# A nanobody interface on a putative bacterial restriction endonuclease domain-containing protein

The most distinctive residue of this site is a loop proline just ahead of a largely apolar β-strand. In the starting model, three residues of the nanobody's third loop rest against it. The target is a putative restriction endonuclease domain-containing protein from Bacteria, and the sequence shown may be only one of its domains. Every structure and every binding outcome described here was computed from modelled complexes; none was measured.

Target sequence: MAYFDVAPDLVVEVLSPDDRAVDLNQKLREYFEIGVHLVWVADPEARVVSAYRSLTDIREFDASATLPGDDVLPGFEVAVGSLFEE

Starting nanobody sequence: QVQLVESGGGLAQAGGSLRLSCAASGRTLGILLMAWFRQPPGKEREFVAAGIWGGDTTYYADSVKGRFTISRDNAKNTVYLQMNSLKPEDTAVYYCAASNASYYGNERYYGYWGQGTQVTVSS

Predicted structure:
């Protein structure tokens, strides 16, 4: 019996210097179209993580903040600044 | 880019144990899941176990629940698969894999793979 594959609840993207905003927006649309609930976009240059629930529902977490897993990763949290330490 | 290197494979007797290791090196930013897959002889690669990087949540294929345990050593950037009560049907090449996505059971969501380590379980 064939089973449906389901979209992941959460995807993490890491920006690079070569990324263009229009390409990120297109990738985000595609994730949300397939049913992804949350996308974390980590920006190593700005040292922030942006949490997208849609293209218009965005929460930004700077290096002093704690990034929660919410309902997609219950009990998970991480200090944002720790993600960018060498 | 993260590099994954498996070790600890080999020959075991049925009922025995082995511990596999997967050392991660390089940049781990953006990795959400670390997982083990296996490919039995003549079969497709299948999910074995996964864990959230930096968290305690784990997932297991039904065929290995209660026998295999995934764990990690954060100081060594290493993920382990403890395999107990081994059976001949556990014979496979075991692969370590990493993903930026939360869906654990489908290999297409894993972008980084080790080269594999052979496990052979004889009766």
């Amino acid at each position: 019996m064939a089973y449906f594959d389901v979209a992941p609840d959460l995807v993490v993207e890491v920006l690079s210097p070569d990324d263009r905003a229009v390409d990120l927006n297109q990738k985000l649309r595609e994730y949300f179209e397939i049913g992804v609930h949350l996308v974390w976009v980590a920006d190593p240059e700005a040292r922030v993580v942006s949490a997208y629930r849609s293209l218009t529902d965005i929460r930004e977490f700077d290096a002093s903040a704690t990034l929660p897993g919410d309902d997609v990763l219950p009990g998970f949290e991480v200090a944002v600044g720790s993600l960018f330490e060498e | 880019q993260v590099q994954l290197v498996e070790s600890g494979g080999g020959l075991a007797q049925a009922g025995g144990s082995l511990r596999l290791s997967c050392a991660a090196s390089g940049r781990t930013l953006g990795i959400l899941l670390m997982a083990w897959f296996r490919q039995p002889p003549g079969k497709e690669r299948e999910f074995v176990a996964a864990g959230i990087w930096g968290g305690d949540t784990t997932y297991y294929a039904d065929s290995v629940k209660g026998r295999f345990t995934i764990s990690r050593d954060n100081a060594k950037n290493t993920v382990y698969l403890q395999m107990n009560s081994l059976k001949p049907e556990d014979t496979a090449v075991y692969y370590c894999a990493a993903s930026n996505a939360s869906y654990y059971g489908n290999e297409r969501y894993y972008g980084y793979w080790g080269q594999g380590t052979q496990v052979t379980v004889s009766s």

Residues are numbered sequentially along each chain, so nanobody positions may differ from antibody numbering schemes. The proline is target P8. After it come D9 and the strand L10 to V14, with the helix residues Y31, I34, L83 and F84 nearby. In the starting model, CDR3 of the binder lay along P8 to V12, CDR1 reached L10, V14, L83 and F84, and CDR2 touched F76. Each variant below was compared with the template, the best design so far.

## CDR3 around P8

The first variant carried the edit Y109W in CDR3. It was predicted to be tolerated, with no real change, and the template stayed as it was. Y109 had packed against target P8 and hydrogen-bonded through its side chain to the backbone of V6. W109 lost that bond but packed against P8, Y31 and I34, while binder N100 lost its packing on V12. The added apolar contact may simply have offset the losses.

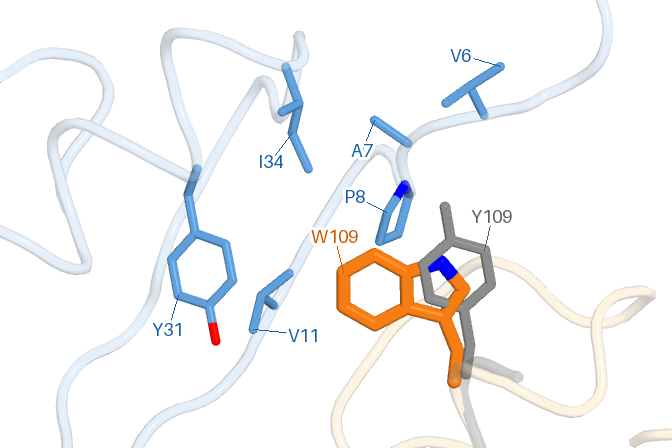
Close-up of Y109W, with the old side chain in gray, the new one in orange and target residues including V6, P8, Y31 and I34 in blue. These views use one predicted model apiece and draw its polar contacts as dashes; a bond that most other predictions lack is treated as absent in the text.

The next variant carried Y103G, also in CDR3. This edit was predicted to be advantageous and became part of the template. Y103 had packed on target V6 and P8; G103, with no side chain, made only slight contact with P8. Lost contacts cannot by themselves explain a gain. In the new template, however, Y109 reached F4 and V6 as well as P8, so removing a bulky neighbor may have given it more room.

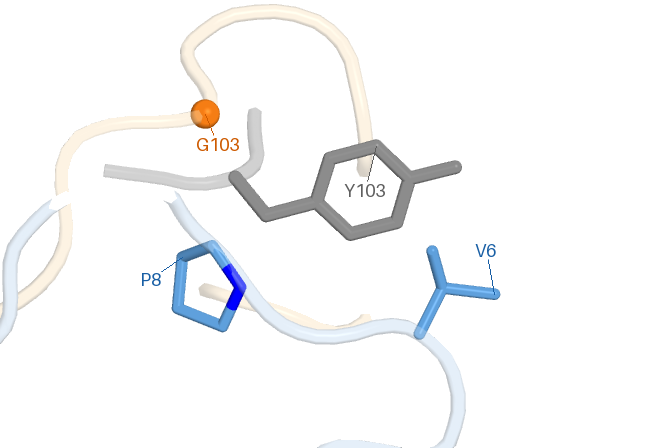
Close-up of Y103G beside target residues V6 and P8.

Y109W was then tried again, now alongside G103. In this setting it was predicted to be advantageous, and it was carried forward. Y109 gave up its packing on F4 and V6 and its side-chain hydrogen bond to the V6 backbone. W109 packed on P8 and I34 instead, and binder A101 gained contact with V11. The same edit had brought no gain beside Y103, which suggests that the large, apolar tryptophan depends on what occupies position 103.

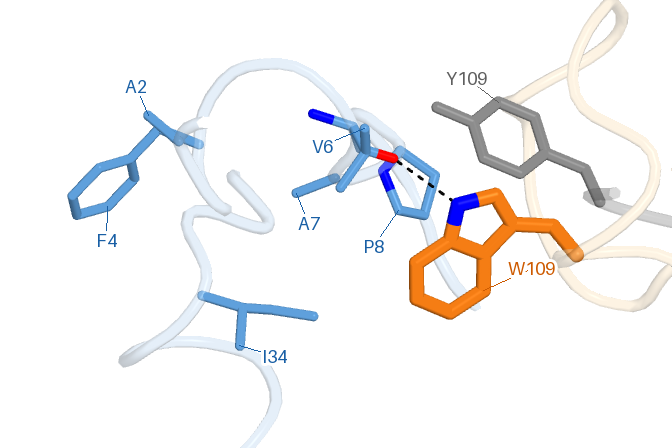
Close-up of Y109W beside target residues F4, V6, P8 and I34.

## CDR3 along D9 to V12

S102F replaced a small polar CDR3 residue with a large aromatic one. It was predicted to be strongly damaging, so the template was kept. The S102 side chain had hydrogen-bonded to the backbone of D9 and L10, and its own backbone had paired with L10. F102 kept backbone hydrogen bonds, to both D9 and L10, and packed on D9 and L73. What disappeared was the side-chain bonding, which phenylalanine cannot provide; that is the likeliest reason for the drop.

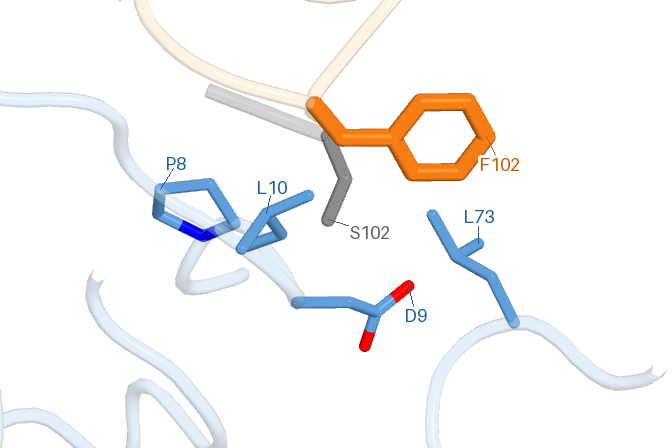
Close-up of S102F beside target residues P8, D9, L10 and L73.

N100Y changed the CDR3 residue facing V12. The prediction was again strongly damaging, and the edit was dropped. N100 had held the V12 backbone twice, once through its own backbone and once through its side chain. With Y100, the model gave no dependable placement, so no replacement contacts can be described. The bulkier aromatic ring probably could not stand in for the compact amide.

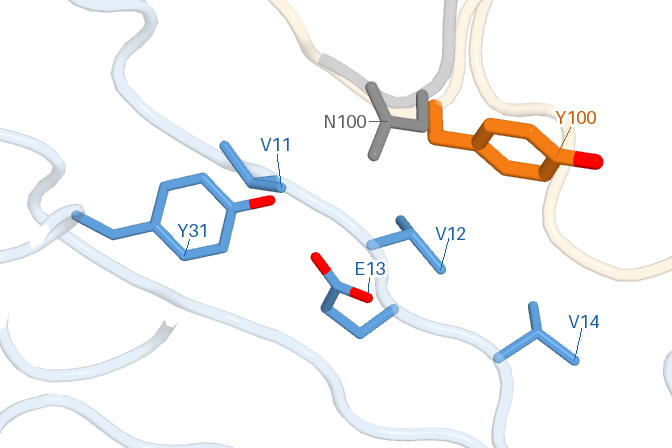
Close-up of N100Y beside target residues V11, V12, E13, V14 and Y31.

## From the V14 patch to the P8 loop

L29I, in CDR1, was predicted to be damaging, though not among the most severe losses, and the template did not change. L29 had packed on V14, P44, L83 and F84. I29 kept all of these except P44. The two side chains are equally apolar and the same size, so the difference presumably lies in their shape.

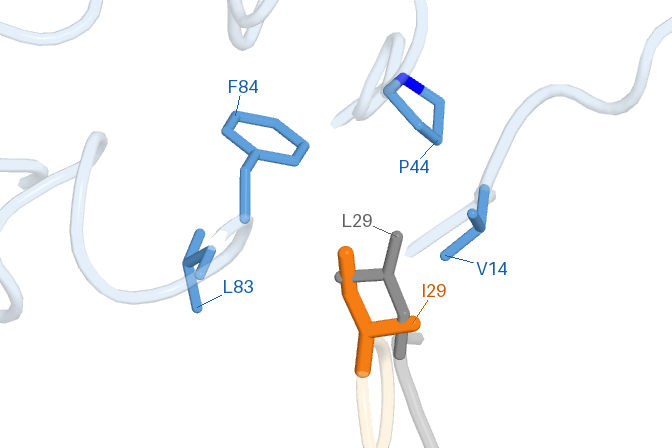
Close-up of L29I beside target residues V14, P44, L83 and F84.

W109V returned to the CDR3 position beside P8. It was predicted to be plainly damaging and was not adopted. W109 had packed on P8 and I34, whereas V109 touched F4 instead. Valine is apolar too, but much smaller, and it probably covers too little of this surface.

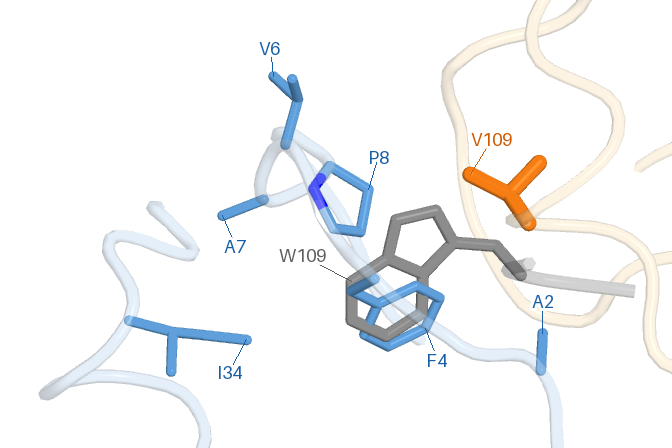
Close-up of W109V beside target residues F4, V6, P8 and I34.

## CDR1 and CDR2 across V14 and F76

G30S added a small hydroxyl-bearing side chain in CDR1. The variant was predicted to be strongly damaging and went no further. G30 had only grazed V12 and V14, while S30 packed on V14. The extra contact did not help, perhaps because it set a polar group against an apolar valine.

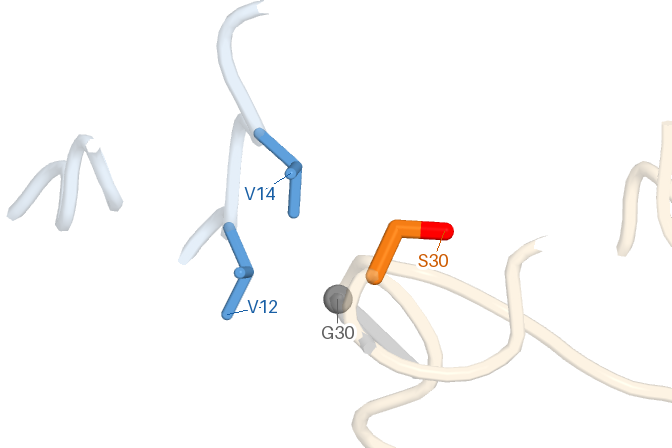
Close-up of G30S beside target residues V12 and V14.

R27T in CDR1 and Y59T in CDR2 were made together. The pair was predicted to be strongly damaging, and the template stayed. R27 had made only marginal contact with V14 and P44, and Y59 had no lasting contact with the target. The variant's pose could not be trusted at either position. The contacts do not explain so large a loss, and the two edits cannot be separated.

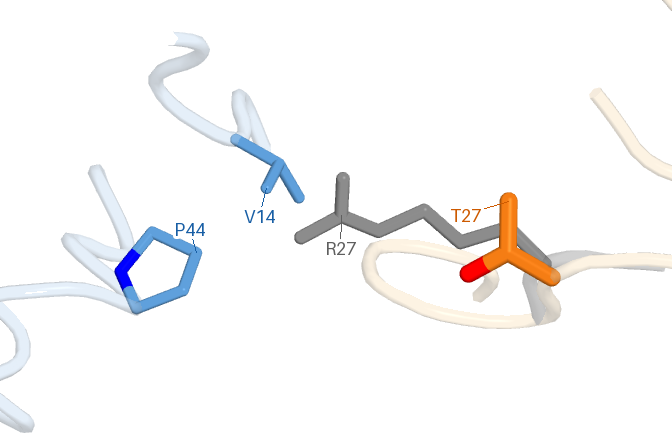
Close-up of R27T, laid onto the earlier design's pose, beside target residues V14 and P44.

G30N tested a larger polar side chain at the CDR1 glycine. It was predicted to be strongly damaging, and G30 was retained. The slight contacts with V12 and V14 gave way to a model too uncertain to interpret. As with serine, a polar group beside these valines is a plausible cause.

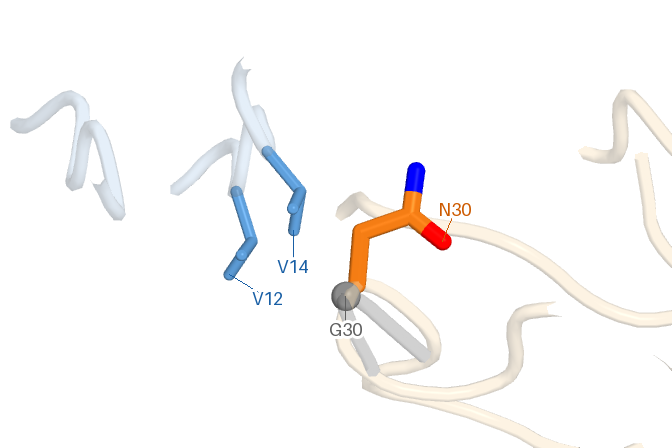
Close-up of G30N beside target residues V12 and V14.

G30E in CDR1 was combined with A101P in CDR3. Together they were predicted to be strongly damaging, and neither was kept. G30 had lain lightly against V12 and V14, and A101 had packed on P8 and V11; the new model fixed neither replacement reliably. A charged glutamate near two valines looks unfavorable, but the pair does not show how much each edit contributed.

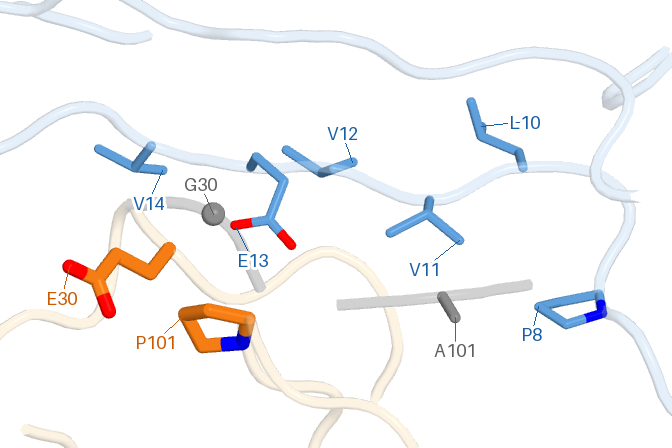
Close-up of A101P and G30E, laid onto the earlier design's pose, beside target residues P8, V11, V12 and V14.

I52V trimmed an apolar CDR2 side chain. The edit was predicted to be damaging, by a plain rather than extreme margin, so I52 remained. I52 had packed on L73 and F76, and V52 kept only F76. Elsewhere, binder L32 picked up L73 and binder R108 formed a salt bridge with target D5, yet the prediction still fell. The shorter side chain probably fills the L73 and F76 patch less well.

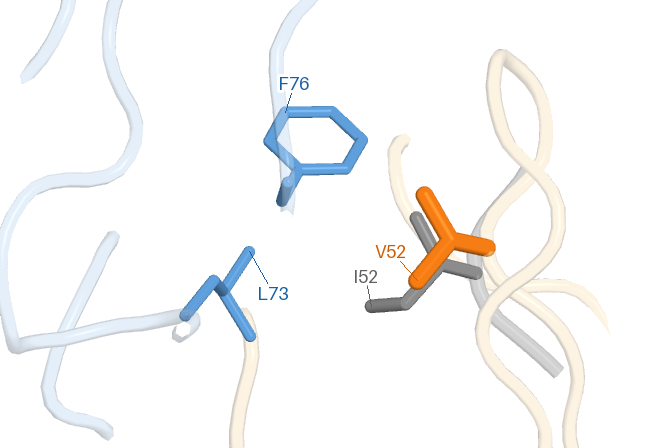
Close-up of I52V beside target residues L73 and F76.

## Paired and single edits along L10 to V12 and P8

Y59I in CDR2 was paired with W109V in CDR3. The pair was predicted to be strongly damaging and was set aside. Y59 had no steady target contact, while W109 had packed on P8 and I34; neither new side chain was placed with confidence. W109V had already been damaging alone, which fits the loss of a large apolar surface. The share due to Y59I remains unknown.

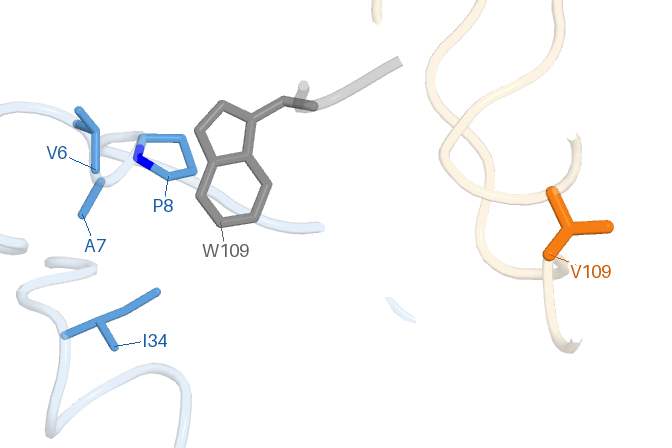
Close-up of W109V, laid onto the earlier design's pose, beside target residues V6, P8 and I34.

N100R put a long, positively charged side chain opposite V12. It was predicted to be strongly damaging, and N100 was kept. R100 preserved the backbone-to-backbone hydrogen bond with V12 and packed on V14, but the side-chain bond to the V12 backbone was gone, as was A101's contact with V11. The missing side-chain bond is a reasonable suspect, since the backbone pairing survived.

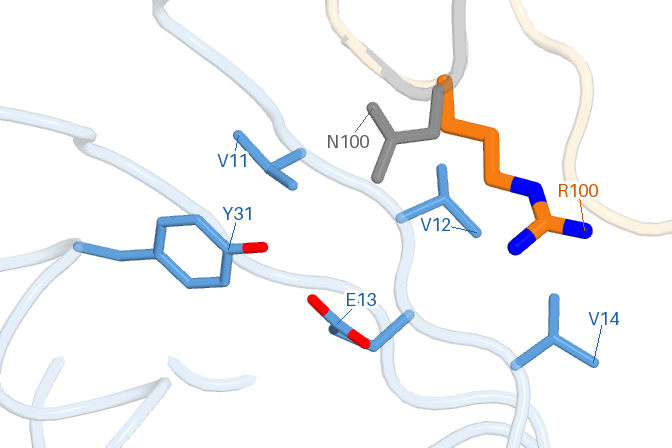
Close-up of N100R beside target residues V11, V12, E13, V14 and Y31.

L32V in CDR1 came together with N100D in CDR3. The combination was predicted to be strongly damaging and was not carried forward. L32 had packed on L10, and N100 had bonded twice to the V12 backbone. Neither V32 nor D100 had a dependable position in the model. Aspartate swaps a neutral amide for a negative charge, which may matter here, but L32V changed at the same time.

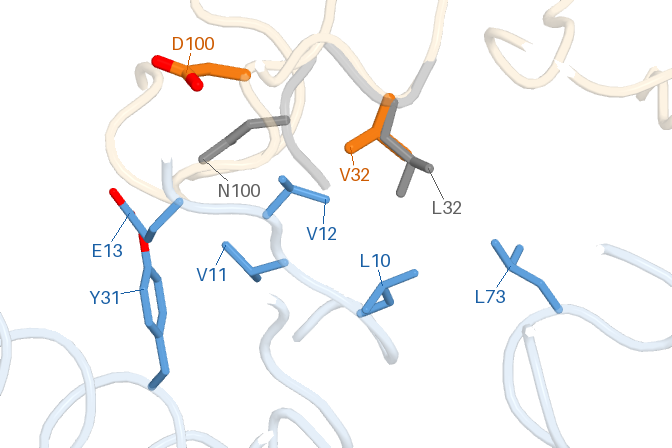
Close-up of L32V and N100D, laid onto the earlier design's pose, beside target residues L10, V11, V12 and E13.

L32P in CDR1 was joined to S102F in CDR3. This variant, too, was predicted to be strongly damaging, leaving the template intact. L32 had packed on L10, and S102 had bonded to D9 and L10; the model offered no firm contacts for P32 or F102. S102F alone had already caused a large loss, consistent with its missing side-chain hydrogen bonds, so little can be learned about L32P.

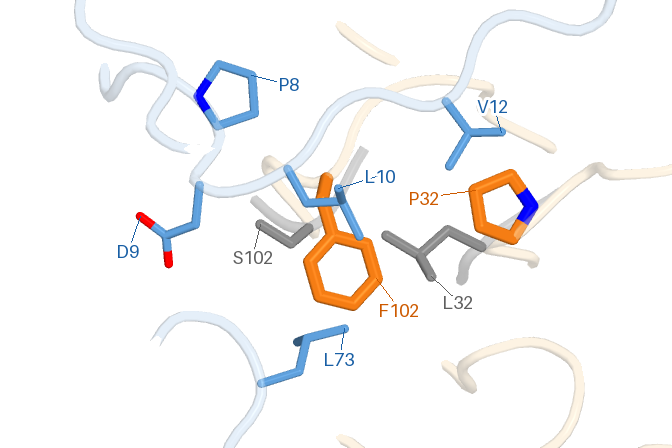
Close-up of S102F and L32P beside target residues P8, D9, L10, V12 and L73.

A101V added a modest amount of apolar bulk in CDR3. It was predicted to be strongly damaging, and the alanine stayed. A101 had packed on P8 and V11, but V101 came with no reliable binding arrangement. Because valine is also apolar, size is the more likely problem: there may be little spare room here.

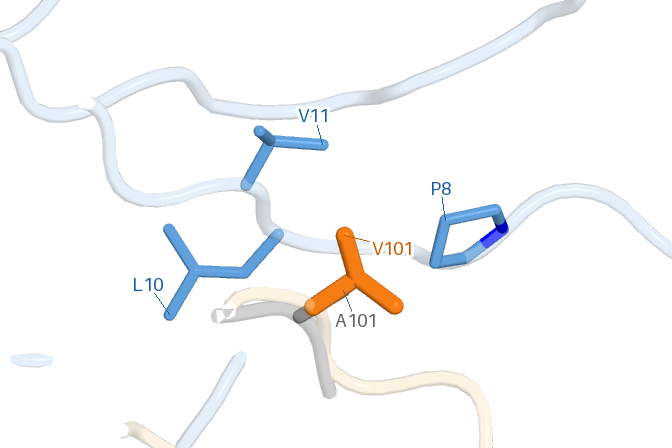
Close-up of A101V beside target residues P8, L10 and V11.

G54L in CDR2 was made together with S102N in CDR3. The pair was predicted to be advantageous, and both edits entered the template. G54 had just brushed F76, whereas L54 packed on it. N102 kept the backbone pairing with L10 and hydrogen-bonded to D9, though it lost S102's packing on L10 and its side-chain bond to the L10 backbone. Added apolar contact at F76 and retained polarity near D9 could each have helped, but the credit cannot be divided.

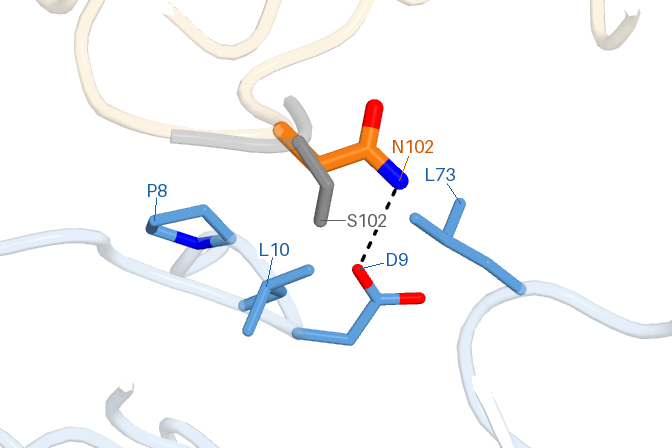
Close-up of S102N beside target residues P8, D9, L10 and L73.

## The resulting design

That last variant was the best overall. It combines Y103G, Y109W, G54L and S102N, and it is predicted to be far more advantageous than the starting nanobody, with a confidently modelled interface.

Final nanobody sequence: QVQLVESGGGLAQAGGSLRLSCAASGRTLGILLMAWFRQPPGKEREFVAAGIWLGDTTYYADSVKGRFTISRDNAKNTVYLQMNSLKPEDTAVYYCAASNANGYGNERWYGYWGQGTQVTVSS

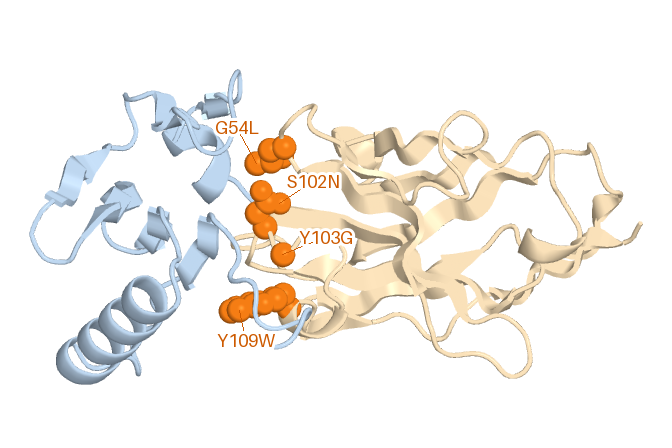
The whole final complex, with the target in pale blue, the binder in pale orange and the side chains that differ from the start as orange spheres.

## What this target wants from a binder

The predictions favor a CDR3 that follows the target from P8 to V12 with small or polar side chains. N100 is best left alone: its side chain and backbone both bond to the V12 backbone, and tyrosine and arginine were each strongly damaging. Aspartate failed only alongside another edit. Position 101 suits alanine, since valine was strongly damaging and proline failed within a pair. Position 102 calls for a side chain that can hydrogen-bond near D9 and L10. Serine served well, asparagine was part of an advantageous pair, and phenylalanine should be avoided.

Beside P8 and I34, the predictions favor a broad aromatic residue at 109, with tryptophan paying off once position 103 was glycine. Valine was too small a substitute.

In CDR1, L29 supplies apolar packing on V14, L83 and F84. Its contact with P44 is absent from the final model, so that contact may not be essential. G30 should stay free of the polar side chains tried there; apolar ones were not tested. L32 packs on L10 and V12 in the final model, but its replacements were tested only in pairs.

In CDR2, isoleucine at 52 is preferred over valine against L73 and F76, and leucine at 54 is a promising but unisolated addition beside F76. The roles of R27 and Y59 remain unresolved, because both were changed only in combination.